A protein surface built to hold RNA poses an awkward chemical problem: its hydrophobic patches lie among long, flexible, positively charged side chains that are costly to take out of water. The target here, the protein component of ribonuclease P from Bacillales, presents such a mixture to a 68-residue minibinder. All structures and effects on binding described here are computed, and none has been tested by experiment.

Target sequence: MKRTYRLRNRRDFASVFKYGKSTANRYFVLYVLNKREEGSVRIGISVSKKVAKRAVDRNRVKRLVKEVVRQWIGQLPDGVDLIIIARKAAVGLNYRQTEQQLVHVFKKARLDVRDSDAPKR

Starting binder: MSEEEIEDFIELFEEMVQAQAEMMLEAPPGPGPGPGRPSPEEVAYIYRFAFRPAMKHALALLKEELEQ

A model of the two together, with the target as the first chain:
């Protein structure tokens, strides 16, 4: 079974940036495009050279974000494209801090996700 | 707007432009076969394309903060 969680091509990115709704906190910007179509959620992650000059720093932030999002991907609605942009303040966060700030910005965007501290159902 | 709020807006806008442009430049142009690496003209276009959506989003986010 092939399941695609990654937003991959330029056209799809352009659609999210142009038509999506943005939400932000100090650490992350989150774009949400509800396509009103069938299909799994797709997620793109951007950590730019403006935010961190060294590739090792950008790759660490991207890895932490991927690890956090992997915990919740099954909770996210189908038919939605998301882009997560790290802001400069996100550089240097540890895993727990990254999780806390991602939970915050997702809830602000009305995409409720359970953090690691939430009771299980 | 305070000087600090202006600087935060500028920083947000610049971060959004760069993030959008880099993401677009690193991606293939579509799901099927597409052109190879972008030309200098395509690079310039992608940055210019990023400018308007990033400005709209940064302004919308600022407007929400000021209306709180």
């Amino acid at each position: 079974m092939k399941r695609t969680y990654r937003l991959r091509n330029r056209r799809d990115f352009a659609s999210v940036f142009k038509y999506g709704k943005s939400t932000a906190n100090r650490y992350f910007v989150l774009y949400v495009l509800n396509k009103r179509e069938e299909g799994s959620v797709r997620i793109g992650i951007s950590v730019s050279k403006k935010v961190a000059k060294r590739a090792v720093d950008r790759n660490r932030v991207k890895r932490l974000v991927k690890e956090v999002v992997r915990q919740w991907i099954g909770q996210l609605p189908d038919g939605v494209d998301l882009i997560i942009i790290a802001r400069k303040a996100a550089v240097g966060l540890n895993y727990r801090q990254t999780e806390q700030q991602l939970v915050h910005v997702f809830k602000k965007a009305r995409l409720d996700v359970r953090d690691s501290d939430a009771p299980k159902r | 707007m305070s000087e600090e709020e202006i600087e935060d807006f500028i920083e947000l806008f610049e971060e959004m432009v760069q993030a959008q442009a880099e993401m677009m430049l690193e991606a293939p142009p579509g799901p099927g076969p597409g052109p190879g690496r972008p030309s200098p003209e395509e690079v310039a276009y992608i940055y210019r394309f990023a400018f308007r959506p990033a400005m709209k989003h940064a302004l919308a986010l600022l407007k929400e903060e000021l209306e709180q």

On the binder's first helix, Met23 lies against target Phe13, Phe17, Gly44, Ile45, Ser46 and Ile83, while binder Glu11, Glu14 and Glu15 form salt bridges with target Lys88, Lys50 and Arg87, respectively. The following loop hydrogen-bonds to target Arg10, and the second helix reaches the target strand around Ser22. This design is the current lead, and each new design is built from whichever sequence holds that place.

Given E15Q and E22R, the variant is expected to fall far short of the current lead in binding. Binder Glu15 pairs with target Arg87, and binder Glu22 hydrogen-bonds to the backbone of target Lys49. The variant cannot be placed reliably, but removing two negative charges and adding a positive one plausibly suits this basic patch poorly.

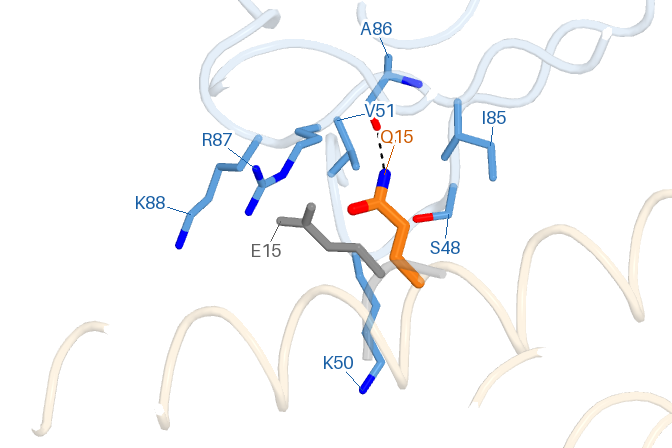
E15Q is shown with the old side chain in gray, the new one in orange and target residues, including Lys50, Arg87 and Lys88, in blue. Each close-up shows one of several predicted models, with close polar atoms joined by dashes; the text counts only contacts that most of the models share.

The E15D and M24V mutations severely compromise predicted affinity, leaving no dependable model of the complex. Aspartate keeps the charge of binder Glu15 but may not reach target Arg87. Valine is shorter and less favorable in a helix than binder Met24, which rests against target Arg10, Phe13 and Ala14. Either mutation could be responsible.

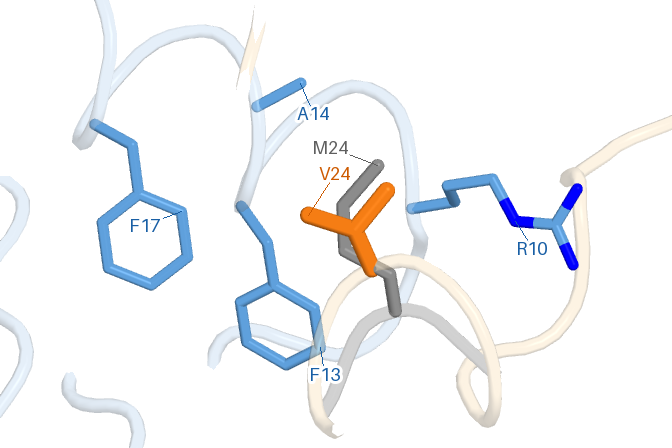
M24V is shown beside target Arg10, Phe13, Ala14 and Phe17.

Swap in E22D and M23P, and the design ends up a much weaker binder in the prediction, with no settled position on the target. Proline removes the extensively contacting side chain of binder Met23 and lacks the amide hydrogen that a helix needs. Shortening binder Glu22 may also cost its hydrogen bond to target Lys49.

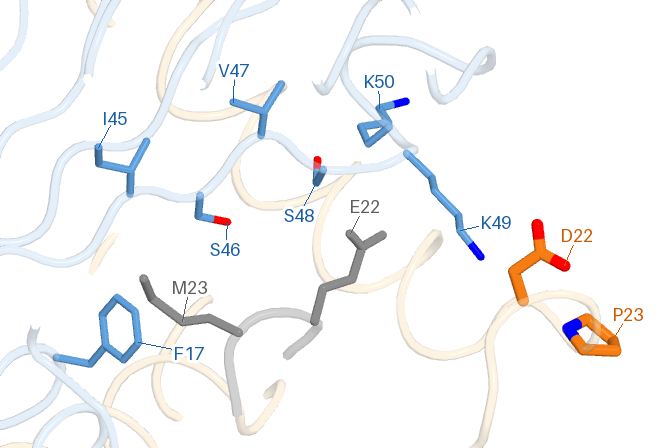
M23P and E22D are laid onto the earlier design's pose, near target Phe17, Ser46, Ser48 and Lys49.

The variant carrying E15W and M24S is predicted to bind far less tightly than the current lead. Its placement is uncertain, so only the old contacts offer clues. Tryptophan cannot reproduce the salt bridge to target Arg87, and serine offers little nonpolar surface to target Phe13 and Ala14.

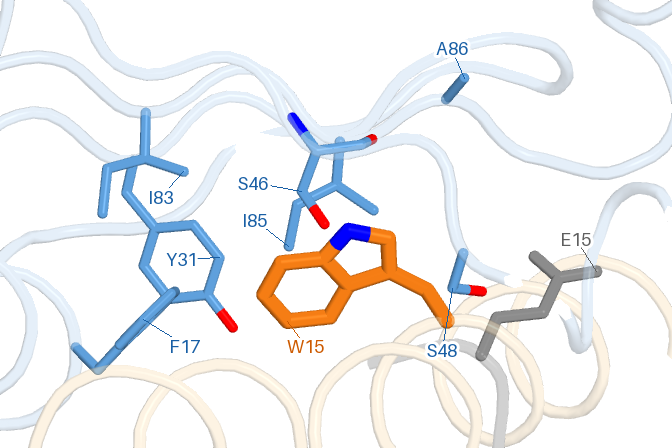
E15W is laid onto the earlier design's pose, with target Phe17, Tyr31, Ser48 and Ile85 among the residues drawn.

The computed outcome of D8E with A19R is a large loss of binding, and no credible complex emerges. Binder Asp8 has no lasting contact, whereas binder Ala19 touches target Ile85 and hydrogen-bonds through its backbone to target Ser46. So close an approach probably leaves no room for arginine, although the pair does not isolate that effect.

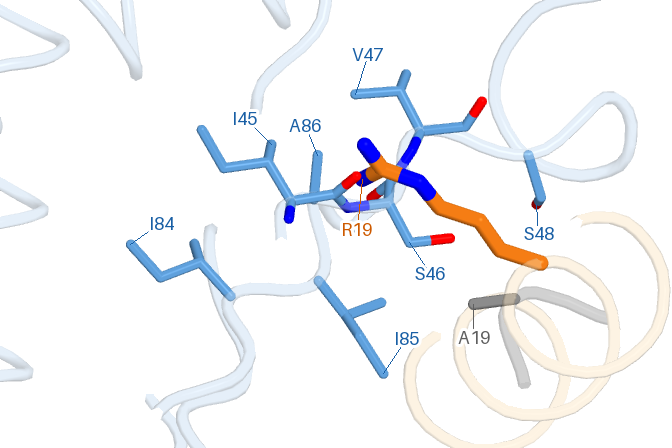
A19R is laid onto the earlier design's pose, near target Ser46, Ser48 and Ile85.

Given E22Q and L25F, the design is expected to bind less well than the current lead. Binder Gln22 keeps the hydrogen bond to target Lys49 but gives up a negative charge near that lysine, which may matter. Binder Phe25, like the leucine before it, only grazes target Arg10. Elsewhere, binder Gln18 loses target Ser48 and binder Phe49 loses target Ala14.

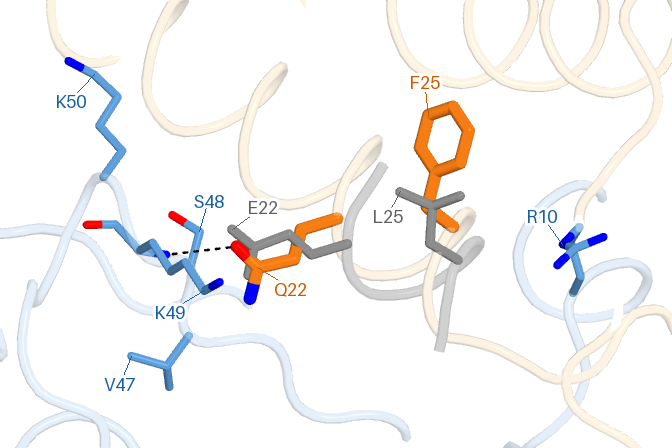
E22Q and L25F are shown with target Arg10, Ser48, Lys49 and Lys50.

The H57S mutation leaves predicted affinity about where it was, and is not carried forward. Binder His57 lies against target Lys21, Ser22 and Tyr31, hydrogen-bonding to Ser22 and the backbone of target Phe17. Serine gives up the packing but bonds to both Ser22 and Tyr31, apparently an even exchange.

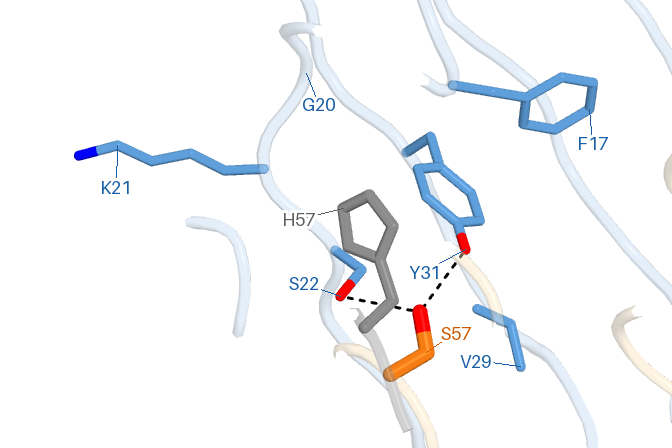
H57S is shown with target Phe17, Lys21, Ser22 and Tyr31.

Swap in L12A and L61F, and the modeled binder ends up weaker. Binder Leu12 rests against target Arg87, which alanine scarcely reaches. Binder Leu61 covers target Ser22, Thr23 and Ala24, yet the larger phenylalanine finds no stable contact. Both positions lose packing, so both may contribute.

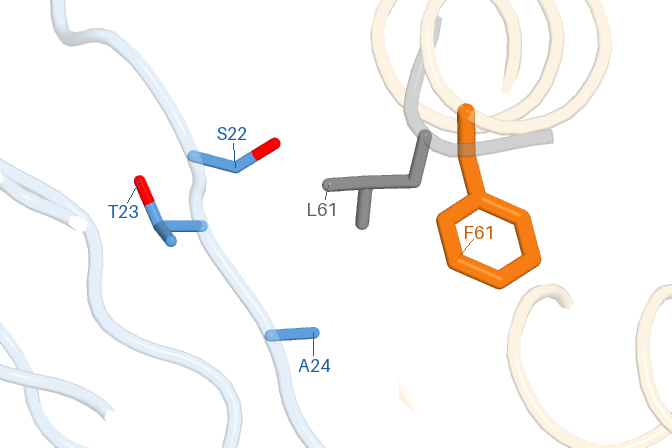
L61F is shown beside target Ser22, Thr23 and Ala24.

The E42Q variant is predicted to bind less tightly than the current lead. Binder Glu42, on the second helix, only brushes target Arg10, and glutamine makes no persistent contact, so direct contacts explain little. A longer-range charge attraction may be lost, and the hydrogen bond from binder Ala19 to target Ser46 also disappears.

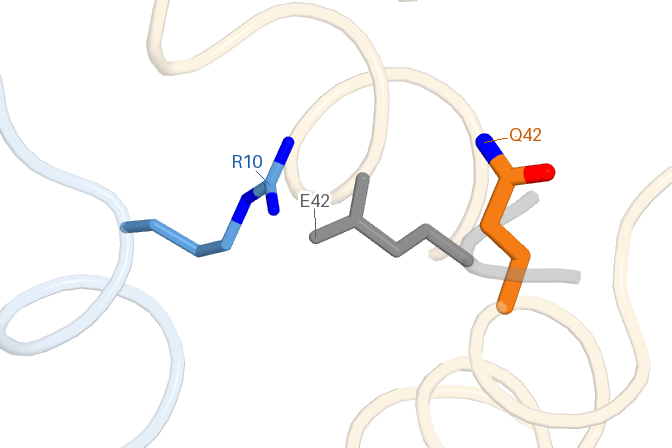
E42Q is shown with target Arg10.

The outcome of Q20I is a predicted gain in binding. Both side chains at binder position 20 touch target Phe17, but isoleucine presumably suits the aromatic ring better than a polar amide does. Binder Phe49 and Pro53 now join it around that ring, although binder His57 loses its bond to the same residue's backbone. This design becomes the current lead.

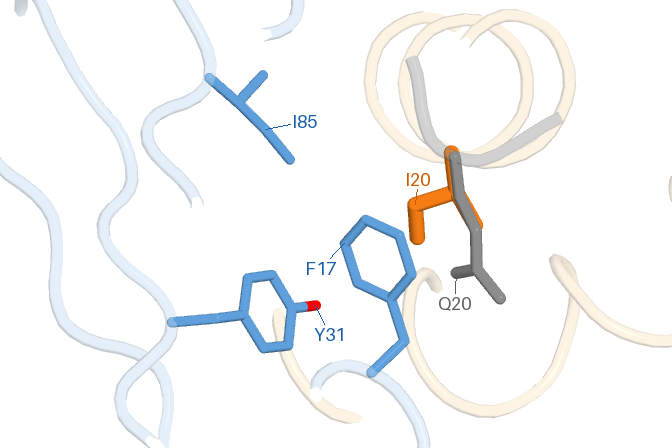
Q20I is shown with target Phe17, Tyr31 and Ile85.

Given M24L and P53R, the variant is expected to surpass the current lead in binding. Binder Leu24 keeps the backbone hydrogen bond to target Arg10 and touches target Phe13 instead of Phe17. Binder Arg53 stays against target Phe17 and bonds to the backbone of target Lys18, replacing the proline's backbone bond to target Tyr31. Removing proline may also steady the second helix. The credit cannot be divided, and both mutations are carried forward.

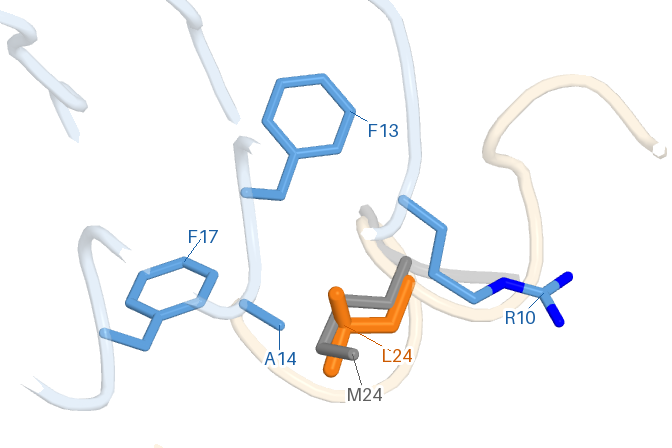
M24L is shown among target Arg10, Phe13, Ala14 and Phe17.

The L24Q mutation compromises predicted affinity. Binder Gln24 preserves the backbone hydrogen bond and packing with target Arg10, but loses leucine's contacts with target Phe13 and Ala14. Because this mutation comes alone, it suggests that nonpolar packing here has value of its own.

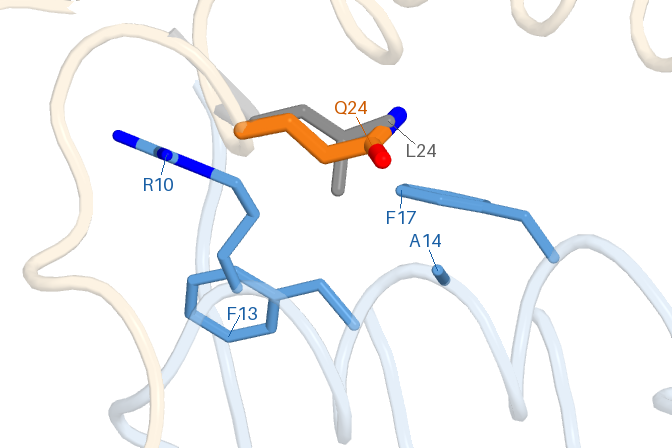
L24Q is shown among target Arg10, Phe13, Ala14 and Phe17.

Swap in A19I and F49L, and the binder is predicted to end up far weaker. Binder Ile19 reaches target Ser48 but loses the backbone bond to target Ser46, while binder Leu49 no longer touches target Phe17. The salt bridge from binder Glu14 to target Lys50 also breaks. Isoleucine may wedge the helix away, though the lost aromatic contact could matter too.

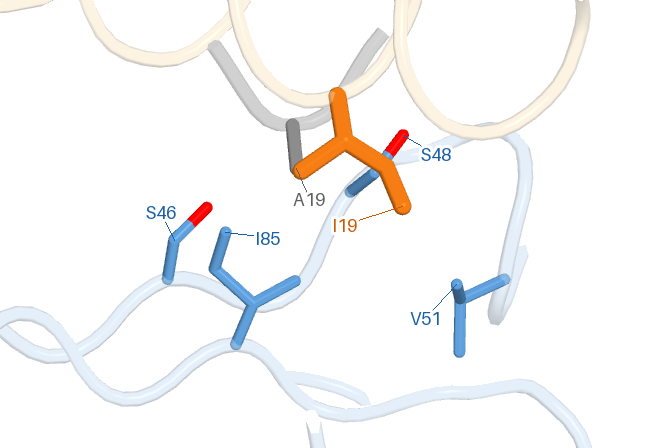
A19I is shown with target Ser46, Ser48, Val51 and Ile85.

The variant with F9L and A19G is modeled to bind more tightly than the current lead. Binder position 9 has no regular contact before or after. Binder Gly19 gives up touching target Ile85 but keeps the backbone bond to target Ser46, and binder Leu24 gains target Phe17. Glycine may let the helix settle closer, although an indirect effect of F9L cannot be excluded. Both mutations pass into the current lead.

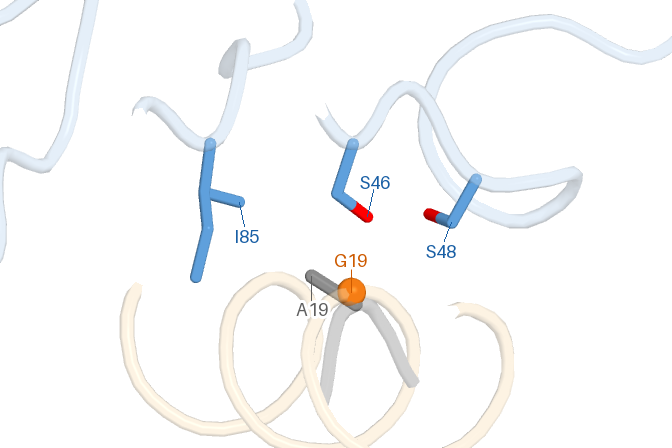
A19G is shown with target Ser46, Ser48 and Ile85.

The predicted outcome of L12Y is a loss of binding. Binder Tyr12 keeps contact with target Arg87 and adds target Val29, but nearby binder Glu15 loses a hydrogen bond to the backbone of target Lys88. The larger ring may disturb its neighbors more than its added surface repays.

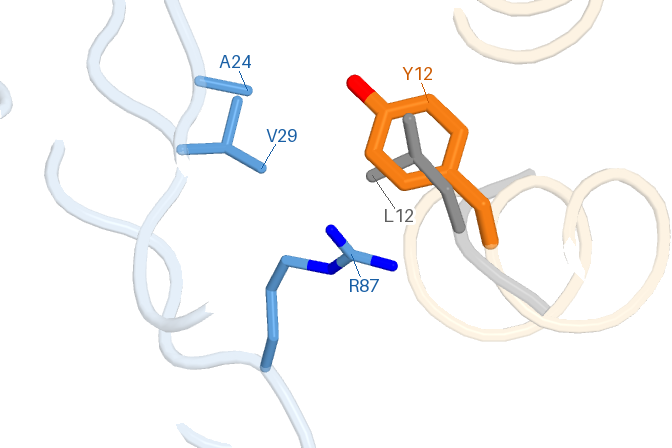
L12Y is shown with target Ala24, Val29 and Arg87.

Given P31E and A60R, the design is expected roughly to equal the current lead in binding. Neither original residue consistently meets the target. Now Glu31, in the binder's loop, forms a salt bridge with target Arg11, and binder Arg60 hydrogen-bonds to target Ser22. Such peripheral bonds may only just repay the cost of shedding water and fixing flexible side chains. Neither mutation is kept.

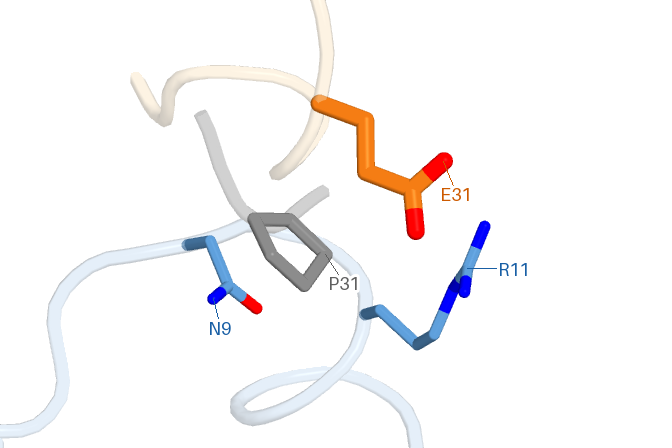
P31E is shown with target Asn9 and Arg11.

The L24E and R53F mutations sharply reduce predicted affinity, and the bound arrangement becomes uncertain. Glutamate puts a charge where binder Leu24 meets target Phe13, Ala14 and Phe17, a likely penalty even with target Arg10 nearby. Replacing binder Arg53, which leans on target Phe17, may add to the loss.

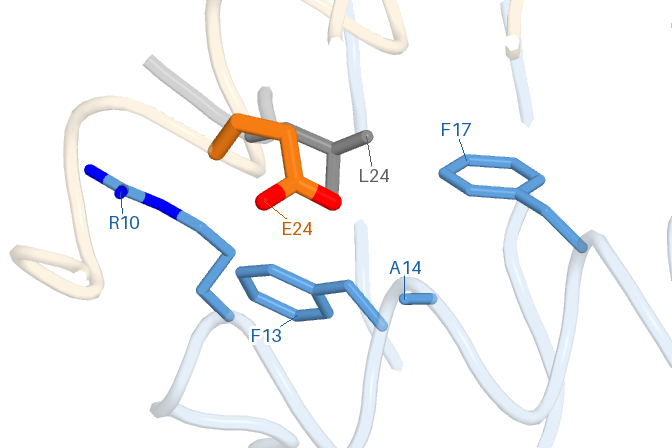
L24E is laid onto the earlier design's pose, among target Arg10, Phe13, Ala14 and Phe17.

Swap in S2T, and the design is expected to bind much like the current lead. Neither serine nor threonine engages the target from this spot near the binder's amino terminus, and serine stays.

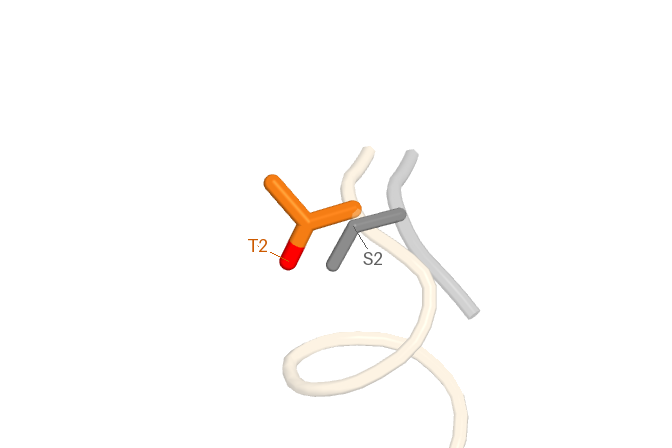
S2T is shown with no target residue close enough to be drawn.

The variant with I20Q and P29E is predicted to bind far less tightly than the current lead. Binder Gln20 still touches target Phe17 but trades packing against target Tyr31 for a hydrogen bond. Binder Glu29 forms a salt bridge with target Arg10, which proline only skims. The binder shifts, however, and its Met16 loses target Tyr31. The result fits the earlier preference for isoleucine, though the loop mutation may share the blame.

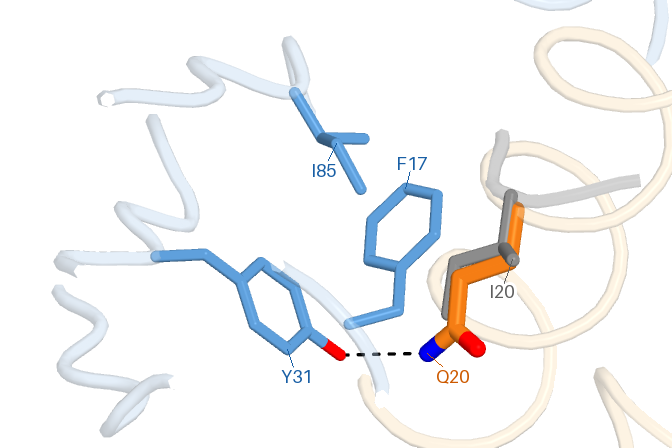
I20Q is shown with target Phe17, Tyr31 and Ile85.

The best design overall carries F9L, A19G, Q20I, M24L and P53R. Its interface is modeled with confidence, and it is predicted to bind far better than the starting design.

Final binder: MSEEEIEDLIELFEEMVQGIAEMLLEAPPGPGPGPGRPSPEEVAYIYRFAFRRAMKHALALLKEELEQ

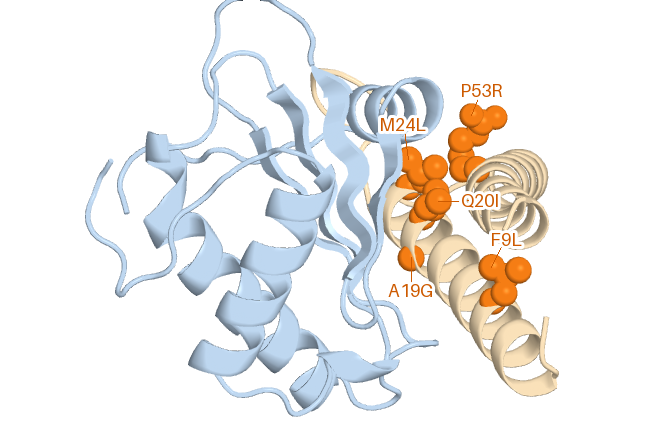
The whole final complex is shown with the target in pale blue, the binder in pale orange and the side chains that differ from the start as orange spheres.

The predictions favor a nonpolar cluster over target Phe13, Ala14, Phe17 and Tyr31, supplied by binder Met16, Ile20, Met23, Leu24 and Phe49, with binder Arg53 alongside. The clearest evidence is at binder positions 20 and 24, where isoleucine and leucine each outperform glutamine in single mutations. Binder position 19 appears to need glycine or alanine, letting its backbone reach target Ser46, although every mutation there comes paired with another.

Around this core, the predictions favor keeping binder Glu14, Glu15 and Glu22 facing target Lys50, Arg87 and Lys49, with binder Glu42 near target Arg10 and leucine at binder position 12. Binder position 57 accepts histidine or serine, both of which hydrogen-bond to target Ser22. Extra polar bonds at the rim bring no evident benefit. The changes to avoid in the binder are bulk at position 19, polar side chains at 20 or 24, proline in place of Met23, and loss of the glutamates that face the target's basic residues.